Engineer: What surface of the target does this antibody Fv cover?

Analyst: A patch of helices and loops on a DUF1858 domain-containing protein from Bacillota, where hydrophobic and charged side chains lie close together. Every structure and outcome here is computed, and none comes from a binding measurement.

Engineer: The target sequence is MAKQIKLSQTVYELVTAYPEIVPILVSIGLDGVTNPALLNTAGRFMTLPKGAQMKQIPLSQIVATLTENDFEVIADD

The starting heavy-chain and light-chain variable domains are VH: QVQLVQSGAEVKKPGASVKVSCKASGYTFIDFEIHWVRQAPGQGLEWMGYIFPKYGVKKYNEKFKGKATMTSDTSASTAYMELSSLRSDDTAVYYCAREKDLSTPYFDYWGQGTTVTVSS VL: DIVMTQSPSTLSASVGDRVTITCKASQSVLKLLAWYQQKPGKAPKLLISDATTLQSGVPSRFSGSGSGTEFTLTISSLQPDDFATYFCQQAANEPLTFGQGTKLEIK

This is the structural model for those sequences.
């Protein structure tokens, strides 16, 4: 069954729920997640949309990569 | 210069709905989160949630889930918040506020506030 | 939720006084704290971010300090324009929470 995530979740929440997401986030260019200090600070408010914008990566590419790795992006409320 | 202009004051009866608007100017609207904060009479500030217009992403403070609905119209550079099933304790000033940047949520620009009064 | 508690609730002071307002968090917020000024009938104005960083256009008589659970806002020499209510805001965890406010009144 696919692991469900929402685009409003923070990187801190995503990593806490799914530690296996870390290599995927690194592969997209969000490698700050491997630094515990950054994860516990900026990571508490970093989201995939914010990361996409900061790194100039299309959000659709991030979603596609997650889908290829057994994640399902579901709608926010 | 950056400006957030909100719709005018509303007087509503219990059970009604209200939709508050927040029109942005002086910056690229879709690039910043718009947060909503309320202030009940004589009370402090209470964070309600945000919308990120570029991606249509929303997050609600759990306390307001089901009460508030946040939307945006990117072509009009306007964020909206609708409050449903109004009660007297929903009486407050409602602010929209811009997150300063894409890191830590501090609010550098605020709308002037919209007073919503709920009375029978 | 992280509870932010300000003291005092009301502070009376004269022009020229040094004023200190305290904000205490129920758990560590690191340095992820902002201070806002709010005048009657107006929206809050951001004064300080990240506990100590003064925002552009804010007079240098304002300063912030602290980390973890205890933070202070200091006005080194109070001016007439500074009579307002002051709020702290933590940005360490959702939901974002504000202190209850400190009303600074003219003596």
């Amino acid at each position: 069954m696919a692991k469900q995530i929402k685009l409003s979740q923070t990187v801190y929440e995503l990593v806490t729920a799914y530690p296996e997401i870390v290599p995927i986030l690194v592969s997209i260019g969000l490698d700050g997640v491997t630094n515990p200090a950054l994860l516990n600070t900026a990571g508490r408010f970093m989201t995939l949309p914010k990361g996409a914008q900061m790194k100039q990566i299309p959000l659709s590419q991030i979603v596609a990569t997650l889908t290829e790795n057994d994640f399902e992006v579901i709608a926010d409320d | 210069q950056v400006q957030l202009v909100q719709s005018g004051a509303e007087v509503k009866k219990p059970g009604a709905s209200v939709k508050v608007s927040c029109k942005a100017s002086g910056y690229t609207f879709i690039d910043f989160e718009i947060h909503w904060v309320r202030q009940a009479p004589g009370q402090g500030l209470e964070w309600m949630g945000y919308i990120f217009p570029k991606y249509g992403v929303k997050k609600y403070n759990e306390k307001f889930k089901g009460k508030a609905t946040m939307t945006s119209d990117t072509s009009a550079s306007t964020a909206y918040m609708e409050l449903s099933s109004l009660r007297s304790d929903d009486t407050a000033v409602y602010y929209c506020a811009r997150e300063k940047d894409l890191s830590t949520p501090y609010f550098d620009y605020w709308g002037q506030g919209t007073t919503v009064t709920v009375s029978s | 939720d992280i509870v932010m508690t300000q003291s005092p609730s009301t502070l009376s002071a004269s022009v020229g006084d040094r004023v200190t307002i305290t904000c205490k968090a129920s758990q560590s917020v690191l340095k992820l704290l902002a201070w806002y000024q709010q005048k009657p009938g107006k929206a809050p104005k951001l004064l300080i971010s990240d506990a100590t960083t003064l925002q552009s256009g804010v007079p240098s008589r304002f300063s912030g300090s602290g980390s973890g659970t205890e933070f202070t806002l200091t006005i080194s020499s109070l001016q007439p324009d500074d009579f307002a209510t002051y709020f702290c805001q933590q940005a360490a965890n959702e939901p974002l929470t504000f202190g209850q406010g400190t009303k600074l009144e003219i003596k």

Numbering is sequential along each chain, with no antibody scheme, and the parent is the best design so far.

The first trial combines heavy-chain F52L and V57F in CDR-H2. F52 rests on target P49 and K50, and V57 on target L7 and S8. Would you call the result a stronger or weaker binder?

Analyst: Much weaker, by prediction. No reliable pose emerges, so there are no new contacts to interpret, and neither substitution can be blamed alone. The starting design remains the parent.

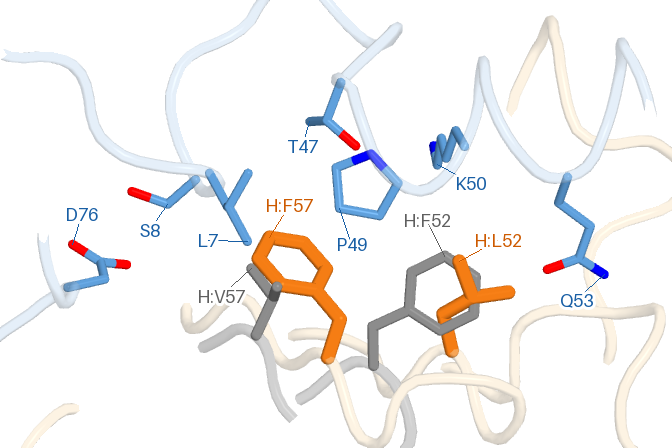
Heavy-chain F52L and V57F near target L7, S8, P49 and K50, with old side chains gray, new ones orange and target residues blue. Throughout, dashed lines are the polar contacts of just the one model drawn; the description keeps to bonds found in a majority of the models.

Engineer: Light-chain L96, in CDR-L3, touches target F45. Briefly: L96V and binding?

Analyst: No real predicted effect, and it is not kept. Valine still reaches target F45, so a smaller hydrophobic side chain seems sufficient.

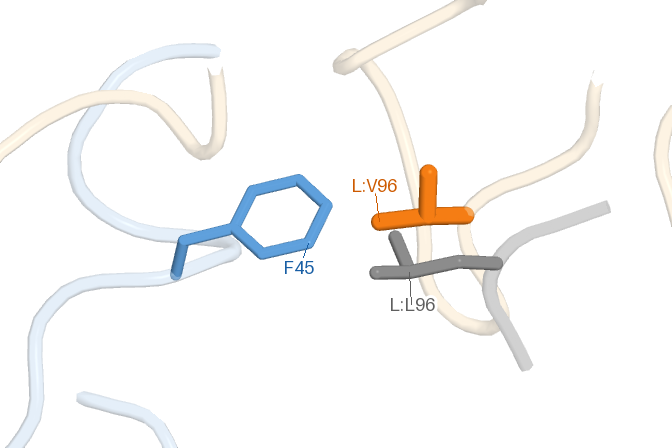
Light-chain L96V beside target F45.

Engineer: Heavy-chain E33, in CDR-H1, lies against target K50 and forms a salt bridge with it. Does E33W, with heavy-chain F52M over target P49 and K50, weaken or strengthen the grip?

Analyst: It greatly weakens the predicted grip, leaving no trustworthy pose. Changing two neighbours of that lysine may disrupt the fit around it. The parent stays.

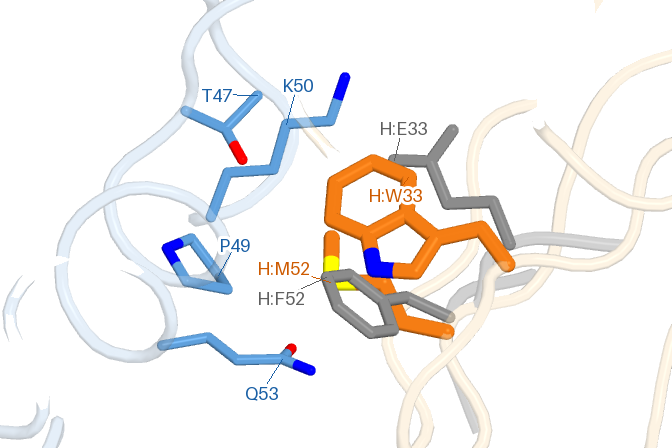
Heavy-chain E33W and F52M near target P49, K50 and Q53.

Engineer: Take heavy-chain T104E in CDR-H3 and light-chain T53N in CDR-L2. Neither threonine has a steady target contact. Would these compromise the hold?

Analyst: Unlikely; the hold is predicted to tighten, and both enter the parent. The glutamate only grazes target F45, and the asparagine makes no steady contact. Heavy-chain Y55 gains packing against target Q53 and light-chain L30 against target N40, while light-chain L96 leaves target F45. The benefit may be indirect.

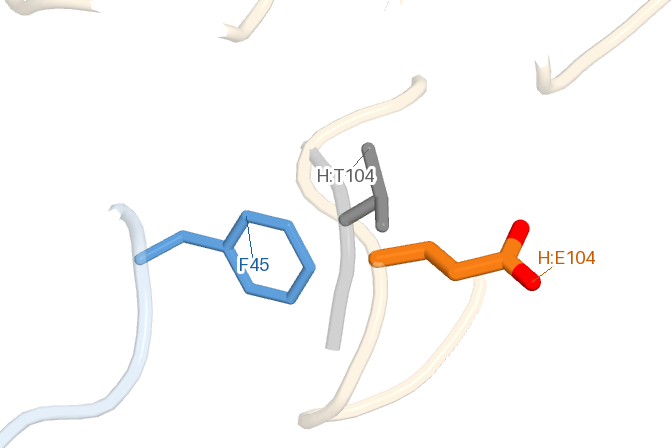
Heavy-chain T104E beside target F45.

Engineer: Heavy-chain K59, in CDR-H2, touches target S8, hydrogen-bonds to its backbone and forms a salt bridge with target E13. Is the binder stronger or weaker with K59T?

Analyst: Weaker in the prediction, so lysine stays. Threonine just brushes target S8, probably lacking the reach. Heavy-chain K65 also loses contact with target D77, and light-chain A92 its backbone hydrogen bond to target R44.

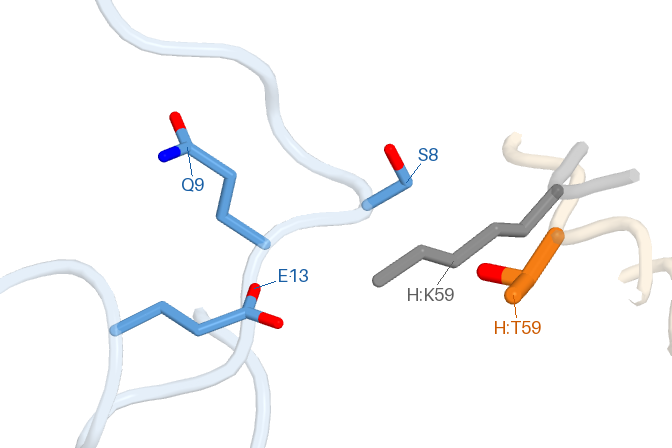
Heavy-chain K59T near target S8, Q9 and E13.

Engineer: Now heavy-chain E33W alone, replacing that salt-bridge partner of target K50. What happens to binding?

Analyst: Predicted binding is severely impaired, and the parent stands. Again there is no dependable pose. This substitution is damaging by itself, perhaps because the bulky indole cannot fit beside the lysine.

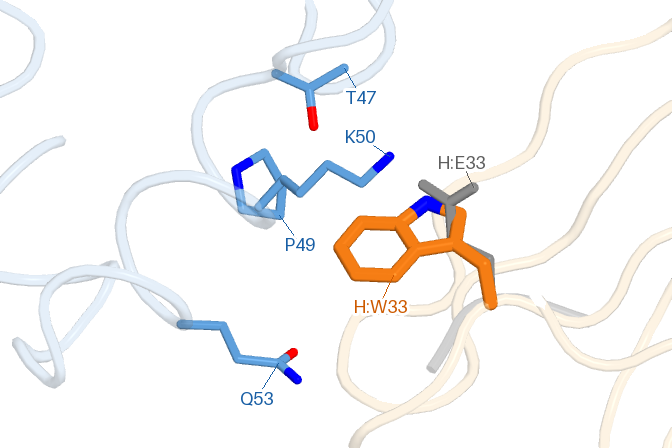
Heavy-chain E33W near target T47, P49, K50 and Q53.

Engineer: Heavy-chain D108, in CDR-H3, has no lasting contact with the target. Does D108V weaken or strengthen the grip?

Analyst: It greatly strengthens the predicted grip and is carried forward. Valine makes no steady contact either. Heavy-chain E33 even loses its salt bridge to target K50, and heavy-chain K59 its hydrogen bond to target S8. The contacts do not explain the gain; an altered loop shape is one possibility.

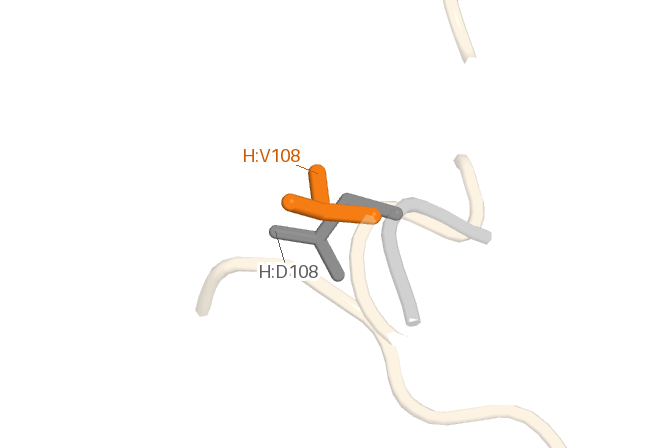
Heavy-chain D108V, with no target residue close enough to draw.

Engineer: Heavy-chain E33 still leans on target K50. Would E33D compromise the hold?

Analyst: Yes, a large loss is predicted, so glutamate stays. Aspartate restores the salt bridge to target K50, heavy-chain Y50 meets that lysine, and heavy-chain K59 bonds to target S8 and E13. However, heavy-chain Y55 loses target Q53, and heavy-chain K65 loses target D77. The shorter side chain may make its charge pair at the expense of the surrounding fit.

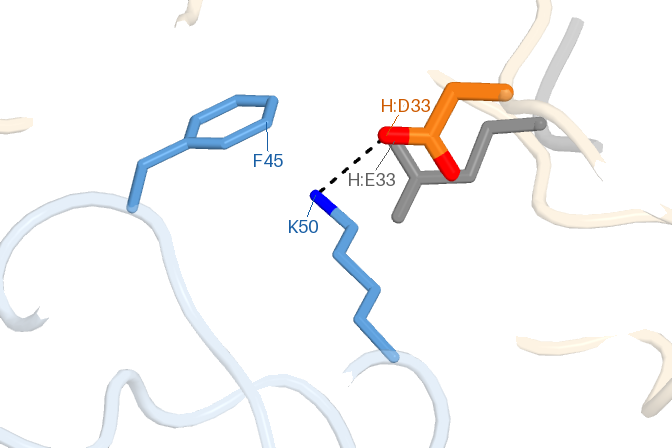
Heavy-chain E33D near target F45 and K50.

Engineer: In CDR-L3, light-chain E94 sits near the similarly charged target E13, while light-chain P95 has no steady contact. With E94G and P95I, stronger or weaker?

Analyst: Stronger, as modelled, and both join the parent. Glycine forms a backbone-to-backbone hydrogen bond with target R44, while light-chain N93 loses its bond to that arginine. Isoleucine has no steady contact. Relieving charge repulsion plausibly helps, though replacing proline may also reshape the loop.

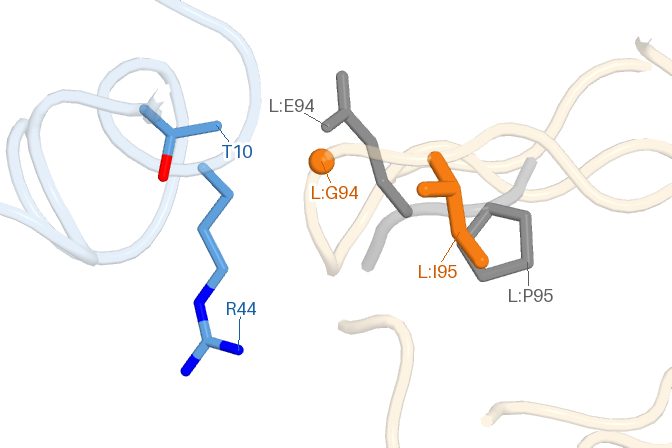
Light-chain E94G and P95I near target T10 and R44.

Engineer: Heavy-chain V57 covers target L7 and S8, and the light-chain A92 backbone bonds to target R44. What do V57K and A92L do to binding?

Analyst: They sharply impair predicted binding and are dropped. Lysine keeps only target L7, and leucine packs against target R44 without the bond, although light-chain N93 gains one. Heavy-chain Y55 loses its bond to target Q53, and heavy-chain Y60 its contact with target D77. Either charge beside a hydrophobic residue or added bulk could be responsible.

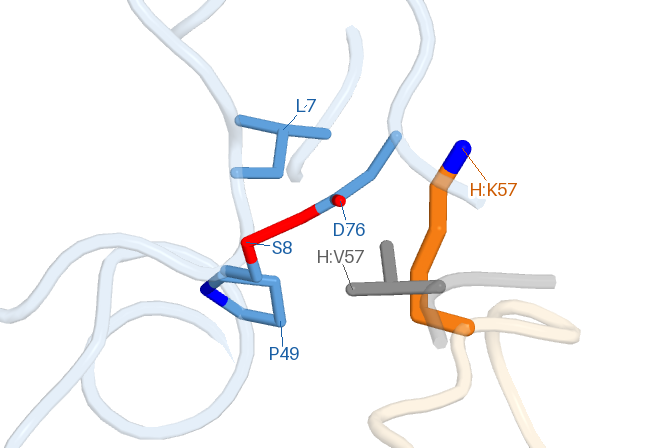
Heavy-chain V57K near target L7, S8, P49 and D76.

Engineer: Heavy-chain Y50, in CDR-H2, skims target S8 and T47, and light-chain G94 has its backbone bond to target R44. Do Y50Q and G94D weaken or strengthen the grip?

Analyst: They weaken the computed grip greatly, so the parent stays. Glutamine has no steady contact, and aspartate loses the backbone bond and lies against target E13. Renewed repulsion may contribute, as may removing the tyrosine ring. Gains elsewhere, including a salt bridge from heavy-chain E33 to target K50, do not compensate.

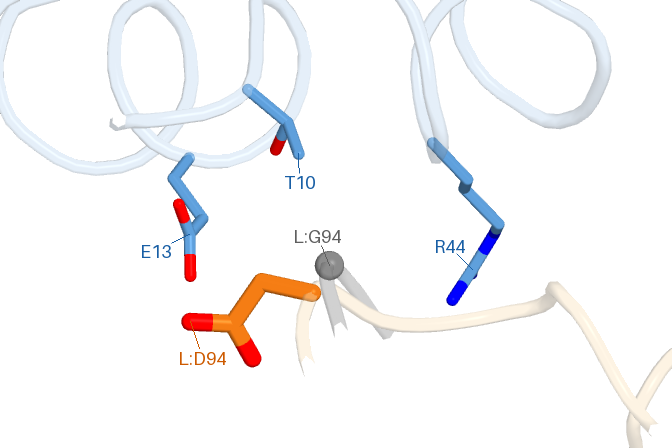
Light-chain G94D near target T10, E13 and R44.

Engineer: Heavy-chain L102, in CDR-H3, contacts target K50, Q53 and M54. Would L102W, with light-chain G94Y at the backbone link to target R44, compromise the hold?

Analyst: Unlikely; the predicted hold is about the same, and neither is kept. Tryptophan retains the leucine's partners. Tyrosine trades the backbone link for packing against target F45 and a hydrogen bond to target K50, while heavy-chain Y60 leaves target D77. Gains and losses may cancel.

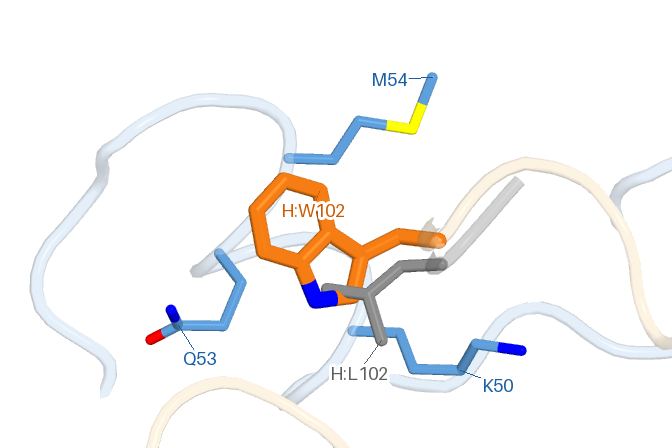
Heavy-chain L102W near target K50, Q53 and M54.

Engineer: Heavy-chain E104 grazes target F45, and light-chain N93 lightly touches target E13 and R44. Do E104P and N93S give a stronger or weaker binder?

Analyst: Weaker, by prediction, leaving the parent unchanged. Proline settles against target F45, serine brushes target R44, and the heavy-chain S103 backbone bonds to target K50. But heavy-chain E33 loses target K50, and light-chain G94 its bond to target R44. A stiffer CDR-H3 might be the cause, though the pair cannot be separated.

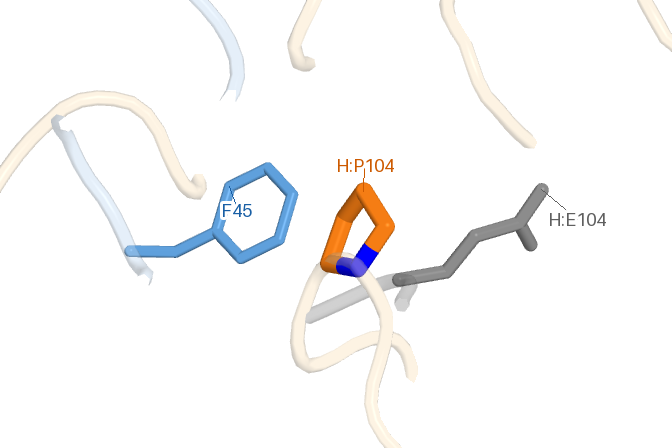
Heavy-chain E104P beside target F45.

Engineer: Light-chain A92 and G94 both bond to target R44 through their backbones. Briefly: A92F plus G94S, and binding?

Analyst: Predicted binding is impaired, and neither is adopted. Phenylalanine lies against target R44 and serine bonds to target E13, but both backbone bonds disappear. Heavy-chain E33 also loses target K50, and light-chain L32 loses target F45, suggesting that the larger residues shift the fit.

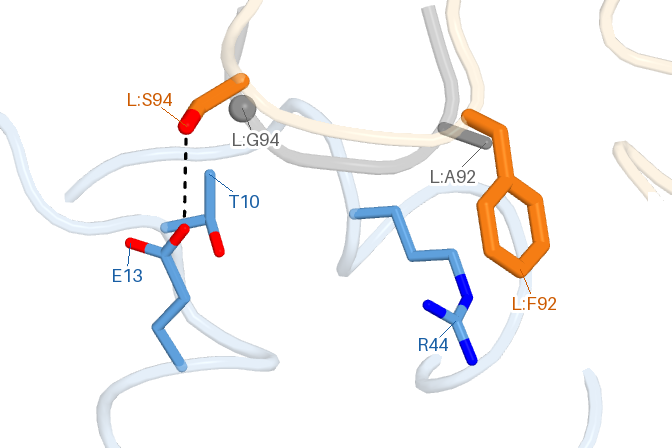
Light-chain A92F and G94S near target T10, E13 and R44.

Engineer: Heavy-chain Y55, in CDR-H2, rests on target P49 and L59 and hydrogen-bonds to target Q53. Does Y55W, with heavy-chain L102R over target K50, Q53 and M54, weaken or strengthen the grip?

Analyst: The modelled grip is far weaker, so the parent stays. Both positions keep their packing partners, but the bond to target Q53 goes, as does that from light-chain G94 to target R44. Heavy-chain E33 regains its salt bridge. Losing the tyrosine hydroxyl or placing positive charge beside target K50 could each hurt.

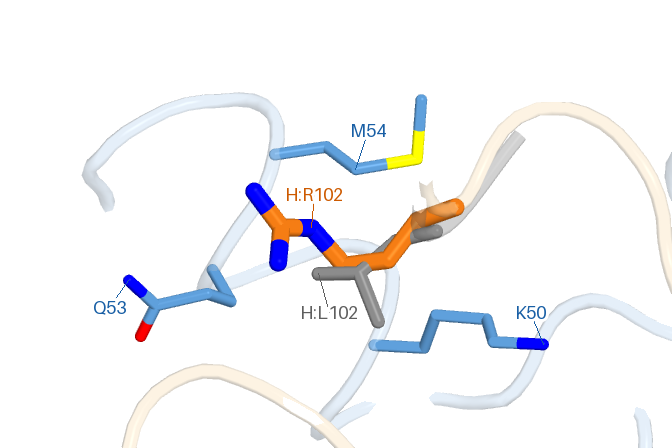
Heavy-chain L102R near target K50, Q53 and M54.

Engineer: Heavy-chain P105, in CDR-H3, sits against target F45, and light-chain A92 has its backbone bond to target R44. Would P105H and A92Y compromise the hold?

Analyst: Yes, that is the prediction, and both are dropped. Histidine still meets target F45, tyrosine touches and hydrogen-bonds to target R44, and the heavy-chain E104 backbone bonds to target K50. Light-chain L32 loses target F45, but the contacts offer no clear explanation.

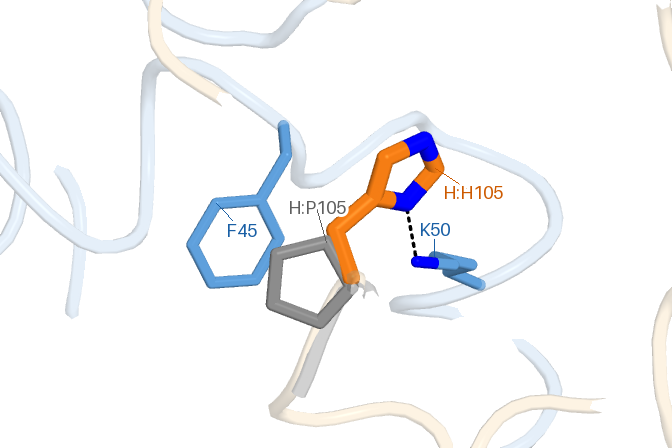
Heavy-chain P105H near target F45 and K50.

Engineer: Light-chain G94V alone replaces the glycine bonded to the backbone of target R44. Stronger or weaker?

Analyst: Far weaker, as computed, so glycine stays. Valine touches target T10 and loses the bond. Since tyrosine is tolerated here in a paired trial, branching close to the backbone may matter more than size.

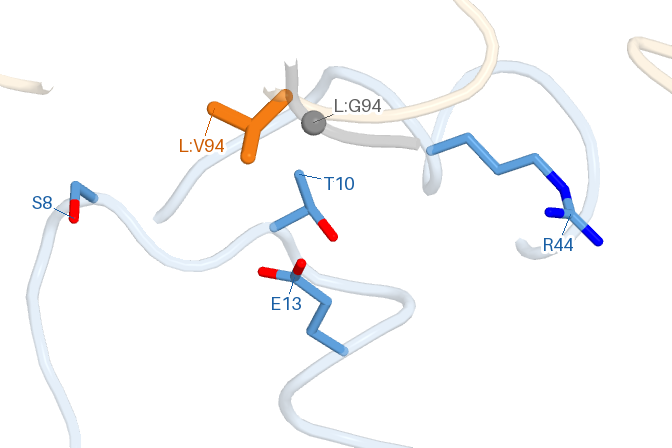
Light-chain G94V near target S8, T10, E13 and R44.

Engineer: Light-chain L30, in CDR-L1, touches target N40. How does L30G affect binding?

Analyst: Predicted binding is essentially unchanged, and the parent stands. That contact vanishes, along with the bond from light-chain G94 to target R44, so neither appears indispensable.

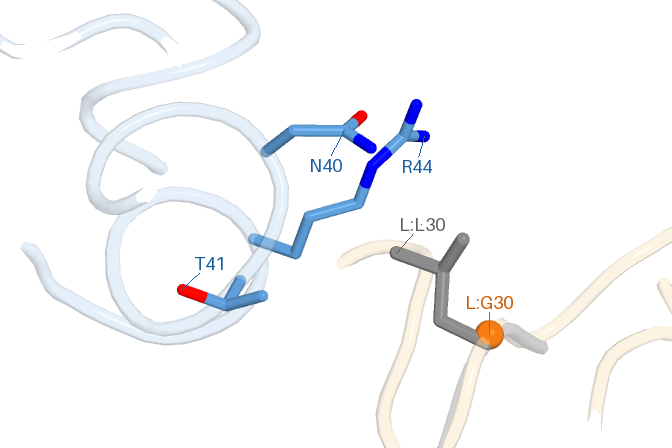
Light-chain L30G near target N40, T41 and R44.

Engineer: Which design comes out best overall?

Analyst: The one carrying heavy-chain T104E and D108V with light-chain T53N, E94G and P95I. It is predicted to bind far better than the start, with a confidently modelled interface. Its sequence is VH: QVQLVQSGAEVKKPGASVKVSCKASGYTFIDFEIHWVRQAPGQGLEWMGYIFPKYGVKKYNEKFKGKATMTSDTSASTAYMELSSLRSDDTAVYYCAREKDLSEPYFVYWGQGTTVTVSS VL: DIVMTQSPSTLSASVGDRVTITCKASQSVLKLLAWYQQKPGKAPKLLISDATNLQSGVPSRFSGSGSGTEFTLTISSLQPDDFATYFCQQAANGILTFGQGTKLEIK

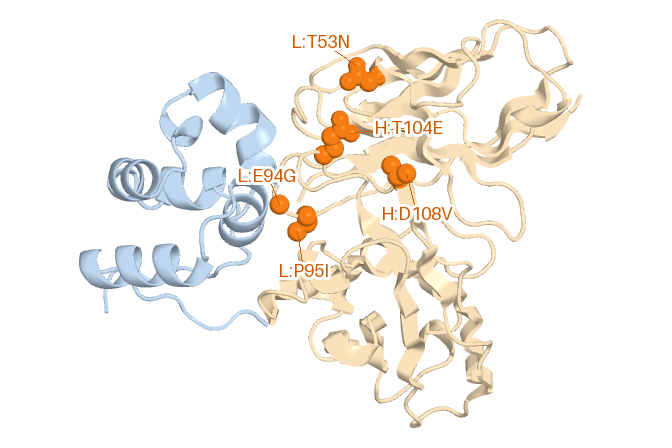
The final complex, with the target pale blue, the binder pale orange and side chains that differ from the start as orange spheres.

Engineer: What does this target want from a binder?

Analyst: The predictions favor close packing around target P49, K50 and Q53, supplied by aromatic heavy-chain F52 and Y55 and hydrophobic heavy-chain L102. Heavy-chain D31, K54 and Y55 hydrogen-bond to target Q53. Target K50 pairs with heavy-chain E99 and rests against heavy-chain E33, where glutamate does far better than aspartate or tryptophan.

Around that centre, heavy-chain V57 and the long heavy-chain K59 cover target S8, heavy-chain P105 and light-chain L32 meet target F45, and heavy-chain framework residues Y60 and K65 reach target D77. Near target R44, the favored design has small residues at light-chain 92 and 94. Valine is strongly favored over aspartate at heavy-chain 108, despite having no steady target contact.

The predictions argue against threonine at heavy-chain 59 and valine at light-chain 94. Less certainly, since the evidence comes from paired substitutions, they discourage negative charge near target E13, positive charge at heavy-chain 57 or 102, and bulk at light-chain 92. They favor preserving the overall fit over adding a salt bridge that disturbs it.